The target is the bacterial enamine deaminase RidA: MPHLSPAIKTGSLLFLSGQLAFDENGEIHGDIEAQTALILAHQFKVLAEYGLSPESVVKTGVWITERNNFQKFDGAFARAFGDHLPTRSTVVSELALKEALVEIDLVASFEALTR

The starting binder is a nanobody (VHH): EVQLVESGGGLVQAGGSLRLSCAASGFTFSKSSMYWYRQAPGKQRVVVASIFPAGITYYSNSVKGRFTISRDNAKNTVYLQMNSLKPEDTAVYYCARLKRLGSISIAHWGQGTQVTVSS

Predicted starting complex, target first:
Amino acid sequence: MPHLSPAIKTGSLLFLSGQLAFDENGEIHGDIEAQTALILAHQFKVLAEYGLSPESVVKTGVWITERNNFQKFDGAFARAFGDHLPTRSTVVSELALKEALVEIDLVASFEALTR
Amino acid sequence: EVQLVESGGGLVQAGGSLRLSCAASGFTFSKSSMYWYRQAPGKQRVVVASIFPAGITYYSNSVKGRFTISRDNAKNTVYLQMNSLKPEDTAVYYCARLKRLGSISIAHWGQGTQVTVSS
């Protein structure tokens, strides 16, 4: 087990660890669009455990391994968030695992929720 | 203007099933997260299920395994299939859409549809 928490709540904010596109077998497969979709699916399930949703996300950190993947990444990101536009930093960098094309972390806010 | 219209509520025996529908208009349905909430008599309105634009779903522990949320983007409609109903499921069920506007979120609610589960 890596030495990290999936999320930590502090004050009105929830900080989510960066995730890679691990499948149920602990393997990373697929292109940038598939990996982006899977990461965000996992991150959104973590949000839901705290009563939050994609609309709660205020900041995203994104690392992609290749400049040429930006447009496909951005399309997959947009499909996952729909009408909600979180703030975002996207940078090109190597990642800790060879098969990983993208890593994404999130910060979400409890103050954004009116129920 | 945003409109959400629930239907499909009614009286049902314990162990039975109902399917709720919510017809939506006035926003880009396929790009919005949709929610079912319920409010039991004297209780606060609580989330039951949600479905996000990418099709990811979430369920409260009290309904997980019994209820299924789904959406039909061609019909701008969100559904709640409720199986194995219990008297504790008796509530007004509301369809909802949340939208973040800067530092605040606003909720758009339907009028609600009553579900009554008799023992």
């Amino acid at each position: 087990m890596p030495h990290l928490s999936p999320a930590i709540k502090t004050g009105s904010l929830l900080f989510l660890s960066g995730q890679l596109a691990f499948d149920e077998n602990g393997e990373i497969h697929g292109d940038i669009e598939a990996q982006t979709a899977l990461i965000l699916a996992h991150q959104f399930k973590v949000l839901a455990e705290y009563g939050l949703s994609p609309e709660s996300v205020v900041k995203t950190g994104v690392w992609i391994t290749e400049r040429n993947n930006f447009q496909k990444f951005d399309g997959a990101f947009a499909r996952a968030f729909g009408d909600h536009l979180p703030t975002r930093s996207t940078v090109v960098s190597e990642l800790a695992l060879k098969e990983a094309l993208v890593e994404i972390d999130l910060v979400a806010s409890f103050e954004a929720l009116t129920r | 203007e945003v409109q959400l219209v629930e239907s499909g509520g009614g009286l049902v025996q314990a162990g039975g099933s109902l399917r709720l529908s919510c017809a939506a208009s006035g926003f880009t349905f396929s790009k919005s997260s949709m929610y079912w909430y319920r409010q039991a008599p004297g209780k606060q309105r609580v989330v039951v299920a949600s479905i996000f634009p990418a099709g990811i779903t979430y369920y409260s522990n009290s309904v997980k395994g019994r209820f299924t949320i789904s959406r039909d983007n061609a019909k701008n409609t969100v559904y709640l299939q409720m199986n194995s109903l219990k008297p504790e499921d008796t509530a007004v069920y509301y369809c909802a859409r949340l939208k973040r506007l800067g530092s605040i979120s606003i909720a758009h609610w339907g009028q609600g549809t009553q579900v009554t589960v008799s023992s």

Residues are numbered sequentially along each chain, not by an antibody scheme. The site on RidA comprises helical residues within A41–E49, P54–S56 and R79–F81, the strand residues V58 and S109, and loops that include S53, G82–H84 and the C-terminal stretch from E111 to R115. All structures are computed, and effects on binding are inferred from the modelled interfaces rather than measured. Each mutant is built on and compared with the parent sequence, meaning the best design up to that point.

L98F, in CDR3, ranks lower than the starting sequence. It exchanges a branched aliphatic side chain for a larger aromatic one. Neither nanobody is placed reliably on the target, so no contact can account for the difference, and leucine stays.

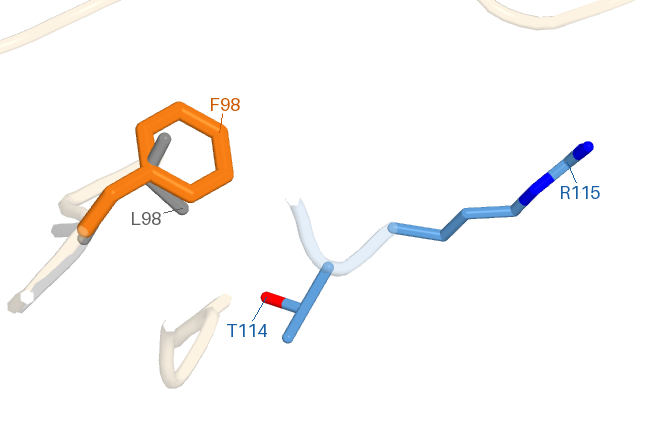
L98F is shown with the old side chain in gray, the new one in orange, and target residues T114 and R115 in blue. In every panel, a dashed line is a polar contact in that particular model; only those that persist from model to model count as bonds in the text.

I56S, in CDR2, is predicted to weaken binding. Serine removes hydrophobic bulk and adds a hydroxyl, but with both complexes uncertain, the surroundings of this side chain are unknown.

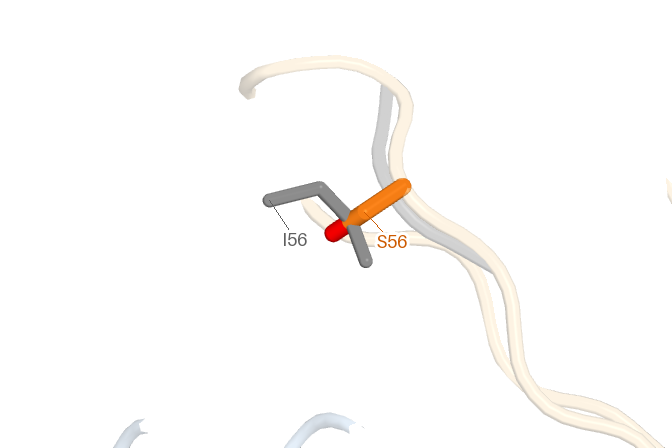
I56S is shown with the old binder laid onto the new pose and no target residue near enough to draw.

With S33A, in CDR1, predicted affinity is lower. The mutation deletes only a hydroxyl, and with it the side chain's ability to form hydrogen bonds. The models are too uncertain to identify a lost partner.

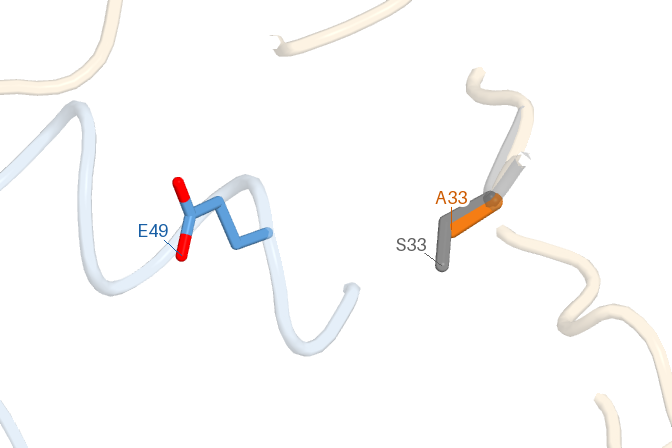
S33A appears beside target E49, with the old binder laid onto the new pose.

The CDR2 mutation F52W is predicted to diminish binding. Tryptophan preserves aromatic character while enlarging the ring system and adding a hydrogen-bond donor. The binding mode remains unresolved, leaving the result without a structural explanation.

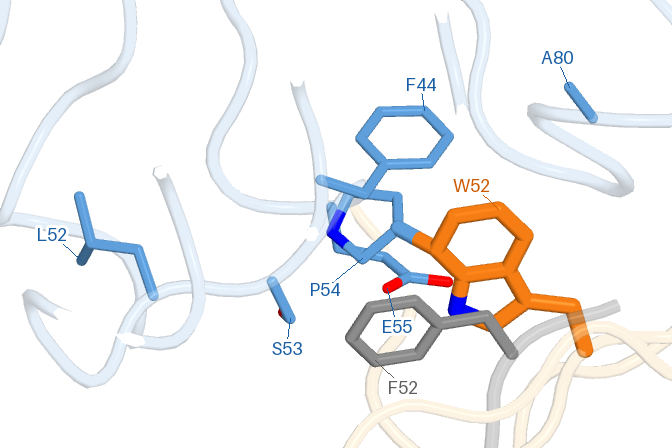
F52W is shown among target F44, L52, S53, P54, E55 and A80.

I56F ranks below the parent sequence. A larger hydrophobic residue at this CDR2 position therefore shares the outcome of the smaller, polar serine, and neither gives a dependable complex from which to read contacts.

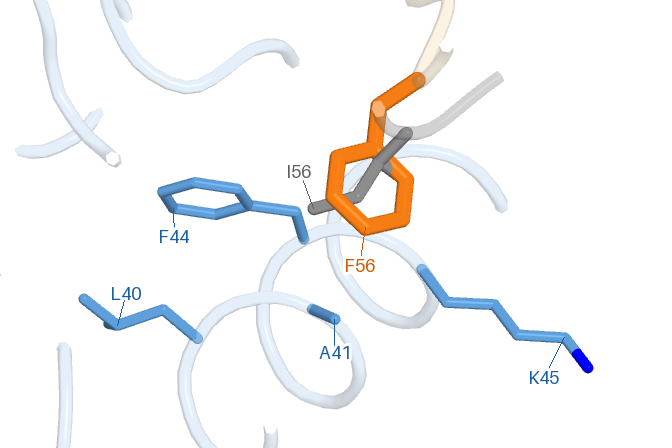
I56F is shown with target L40, A41, F44 and K45.

K31Q, in CDR1, lowers predicted affinity. Glutamine keeps a fairly long polar side chain but gives up the positive charge. Whether charge is the cause cannot be told, because the nanobody's placement is still uncertain.

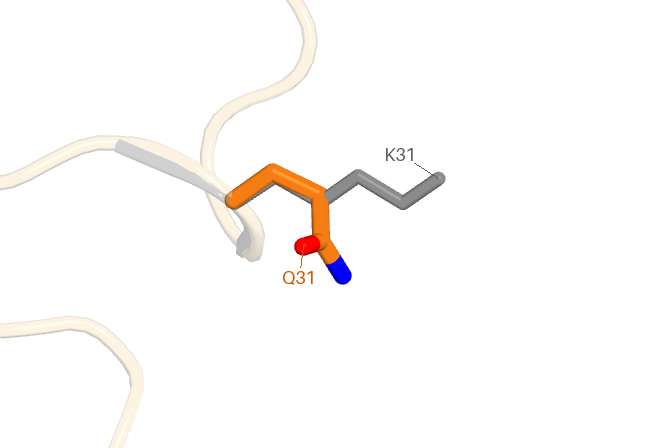
K31Q is shown with the old binder laid onto the new pose and no target residue within drawing range.

P53V, in CDR2, is predicted to strengthen binding and becomes part of the parent sequence. Where the proline version has no well-defined binding mode, the mutant docks convincingly, with V53 resting against target G82. Glycine has no side chain, so a compact hydrophobic group can approach its backbone closely. Replacing proline also relaxes a constraint on the CDR2 backbone, and either effect could underlie the gain.

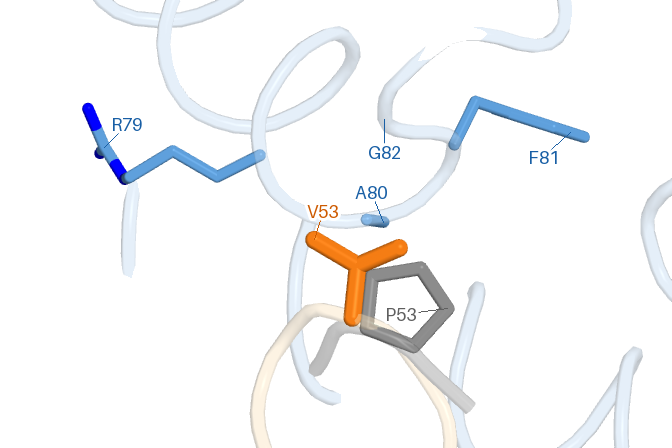
P53V is shown next to target R79, A80, F81 and G82.

R100Q, in CDR3, ranks far lower than this new parent sequence. R100 donates hydrogen bonds to the backbone of target E55 and S56 and lies against target S56, V58 and H84. With glutamine, the complex is no longer modelled reliably. Glutamine is shorter and neutral, which suggests that this part of the site depends on the reach and multiple donors of arginine.

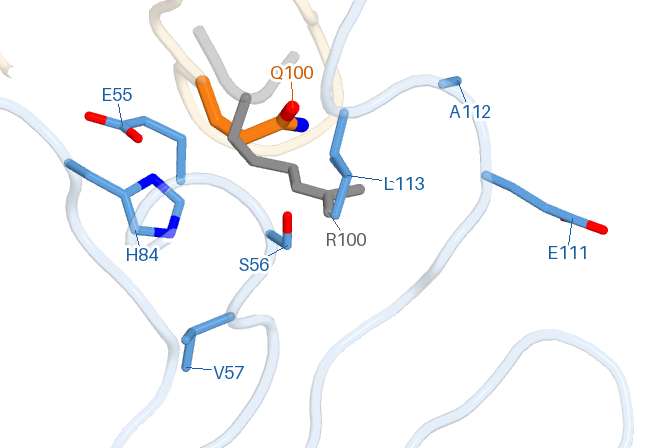
R100Q is shown with target E55–V57, H84 and E111–L113.

S33R is predicted to weaken binding sharply. In the parent sequence, this CDR1 serine only grazes target P54 and E55, whereas the mutant has no settled orientation. Although arginine could in principle pair with the target glutamate, there may be too little room for so long a side chain.

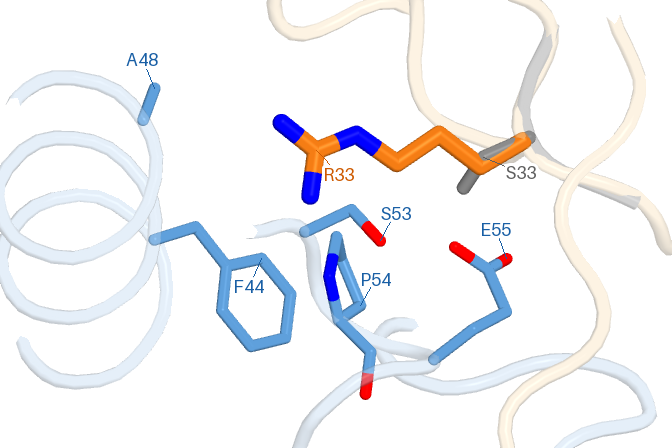
S33R is laid onto the earlier design's pose, near target F44, A48, S53, P54 and E55.

For Y35S, also in CDR1, predicted affinity is much lower. The tyrosine lies against target S53 and E55 and forms a hydrogen bond to that glutamate, while the serine mutant cannot be placed with confidence. Serine retains a hydroxyl, but probably cannot carry it far enough or replace the ring's packing surface.

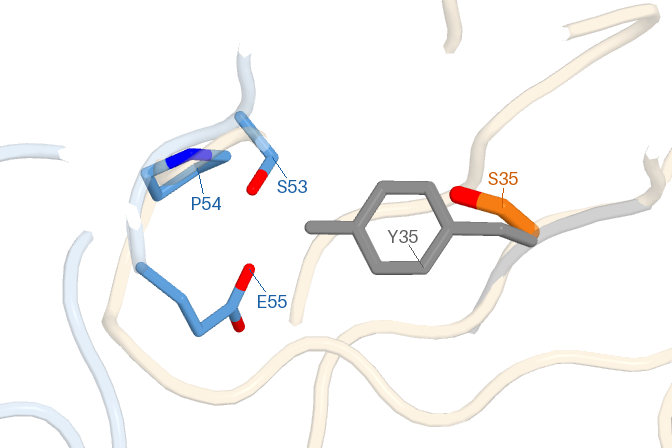
Y35S is laid onto the earlier design's pose, beside target S53, P54 and E55.

A54W, in CDR2, is predicted to diminish binding greatly. Alanine makes only marginal contact with target R79, and tryptophan leaves the binding mode undefined. An indole can stack on arginine, but here its bulk plausibly crowds the loop against the target. A lightly contacting residue does not necessarily have free space around it.

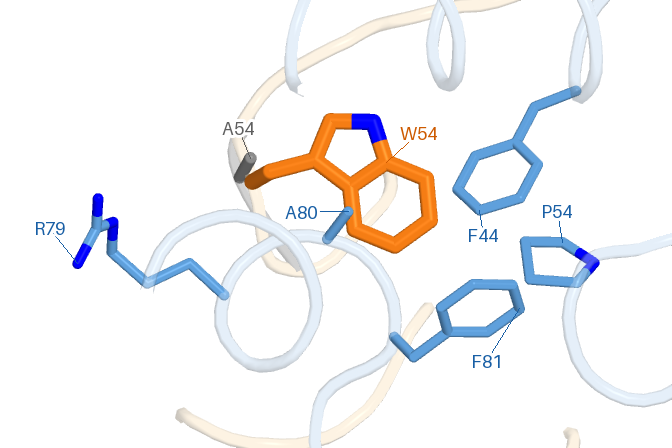
A54W is laid onto the earlier design's pose, with target F44, P54 and R79–F81.

L98Y ranks far below the parent sequence. The CDR3 leucine sits against target E55, and no trustworthy complex remains once tyrosine replaces it. The larger ring may fit poorly in this version of the loop, or the hydroxyl may be buried without a suitable partner; the models do not distinguish the two.

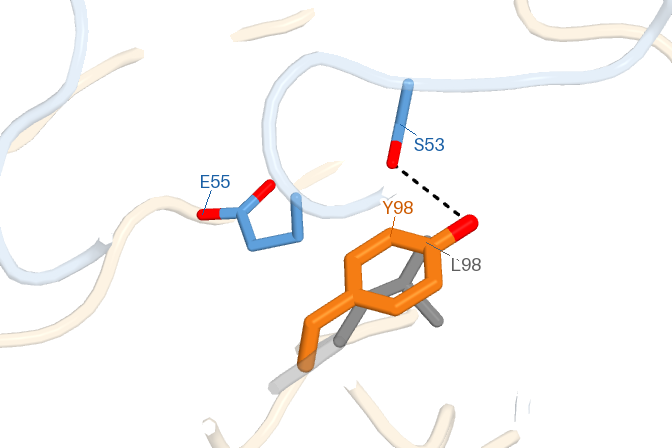
L98Y is shown with target S53 and E55.

I56D raises predicted affinity and is carried forward alongside P53V. Both isoleucine and aspartate contact target A41, so the contacts do not explain the gain. A carboxylate might be favored by the positive charge of target K45, one helical turn from A41, although no salt bridge is modelled. A role for charge would fit the lower ranks of neutral serine and phenylalanine at this position, though those mutants lack P53V.

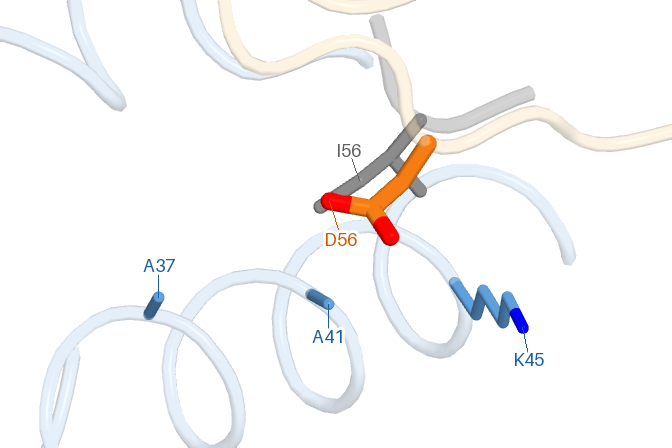
I56D is shown with target A37, A41 and K45.

The CDR3 double mutant L98F/S105L is predicted to boost binding, and both mutations enter the parent sequence. F98 keeps the contacts that leucine makes with target E55 and L113 and adds target S53. At position 105, serine touches only target L113, whereas leucine also reaches target E55 and uses its backbone to hydrogen-bond with target T114, including a main-chain pairing. Elsewhere, binder R100 gains a salt bridge to target E111.

The two larger hydrophobic side chains may together cover more of target L113 and the aliphatic part of target E55. Neither mutation can be credited separately. L98F alone ranks lower in the starting sequence, so its effect either depends on context or is outweighed here.

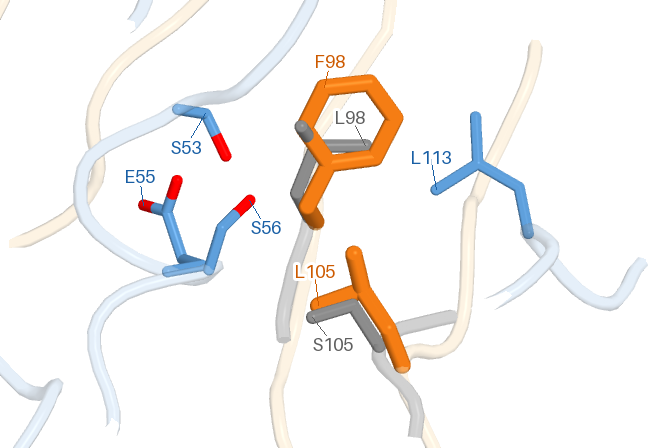
L98F/S105L is shown with target S53, E55, S56 and L113.

K31S/S33F, in CDR1, has far lower predicted affinity. In the parent sequence, K31 lies along target G82 and D83 and shares a main-chain hydrogen bond with the aspartate, while S33 skims target P54 and E55. The double mutant loses its well-defined placement. Shortening the lysine may sacrifice packing and a favorable charge near target D83, and phenylalanine may be too bulky at position 33, as proposed for arginine. Their contributions cannot be separated.

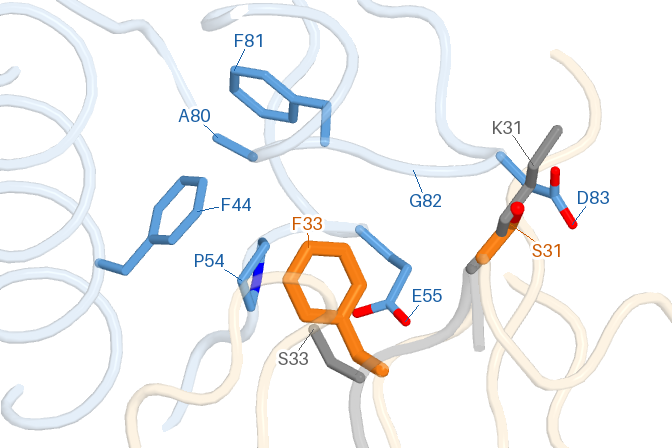
K31S/S33F is shown with target F44, P54, E55 and A80–D83.

V53L is predicted to weaken binding substantially. Valine packs against target G82, whereas leucine makes only glancing contacts along target R79–G82. The changes spread beyond CDR2: binder Y58 loses contact with target K45, binder F98 loses target L113, and the salt bridge from binder R100 to target E111 disappears. New contacts from binder I104 to target L113 and from binder L105 to target A112, plus a main-chain hydrogen bond between binder L105 and target L113, do not compensate. The longer, differently branched side chain appears to shift how the nanobody sits, and valine is retained.

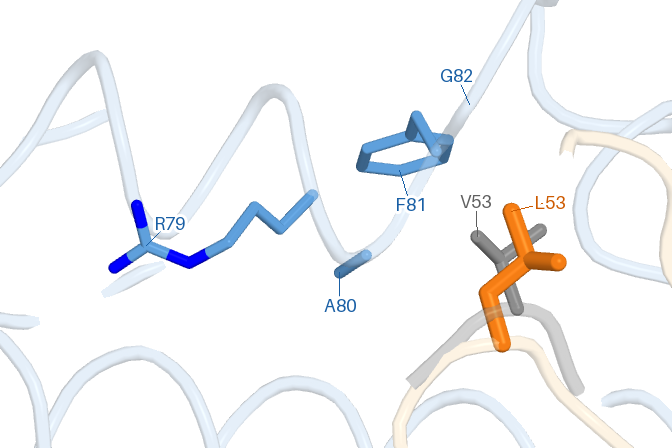
V53L is shown beside target R79, A80, F81 and G82.

L105F, in CDR3, ranks higher than the parent sequence and is kept. Phenylalanine maintains packing with target E55 and L113 and extends it to target E111, although the backbone hydrogen bonds from position 105 to target T114 are lost. In the binder framework, Y37 gains contact with target L113, and R45 comes close to the like-charged target R115. Binder Y58 loses target K45, and binder A107 gives up both its contact with target L113 and its main-chain hydrogen bond to target T114. Broader aromatic packing around target L113 plausibly outweighs these losses and the possible repulsion.

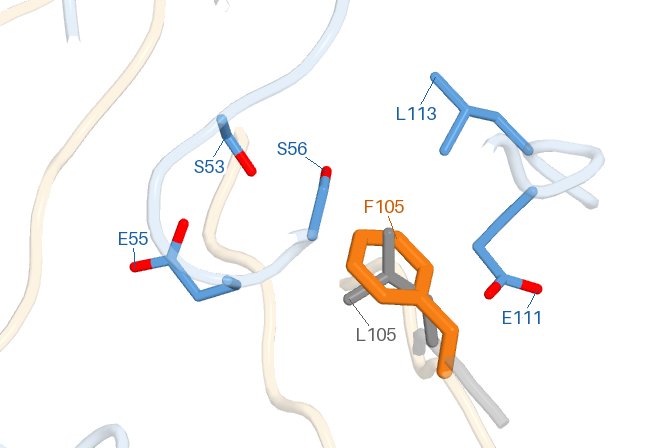
L105F is shown with target S53, E55, S56, E111 and L113.

The best design overall is P53V/I56D/L98F/S105F, which ranks far higher than the start and has a confidently predicted interface. Its sequence is: EVQLVESGGGLVQAGGSLRLSCAASGFTFSKSSMYWYRQAPGKQRVVVASIFVAGDTYYSNSVKGRFTISRDNAKNTVYLQMNSLKPEDTAVYYCARFKRLGSIFIAHWGQGTQVTVSS

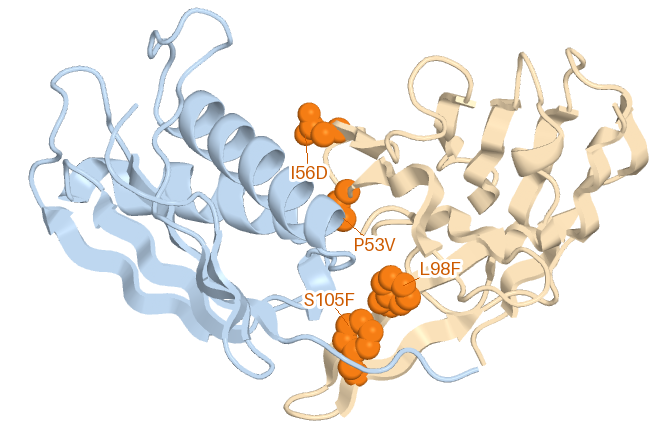
The whole final complex is shown with the target in pale blue, the binder in pale orange, and the side chains that differ from the start as orange spheres.

The predictions favor a binder that surrounds target E55 and L113 with aromatic side chains and well-placed hydrogen-bond donors. Binder Y35 bonds to target E55, and binder F98 and F105 each contact both target residues. Position 100 favors arginine, which bonds to the backbone of target E55, lies against target V58 and H84, and pairs with target E111. The binder framework extends this patch: Y37 and W109 contact target L113, and W109 and Y94 form hydrogen bonds to target T114 and R115, respectively, although no mutant tests these roles.

Across the rest of the site, the models favor a compact valine at binder position 53 against target G82, aspartate at 56 beside target A41, phenylalanine at 52 against target F44 and P54, and lysine at 31 along target G82 and D83. Binder R97 adds a salt bridge to target D83, and binder Y58 rests on target A48 and E49, both untested by mutation. The predictions argue against shortening binder Y35 or R100, enlarging F52 or V53, placing tyrosine at 98, or replacing the small S33 and A54 with bulky residues. Added bulk is best supported at position 105, where CDR3 meets the target's C-terminal stretch.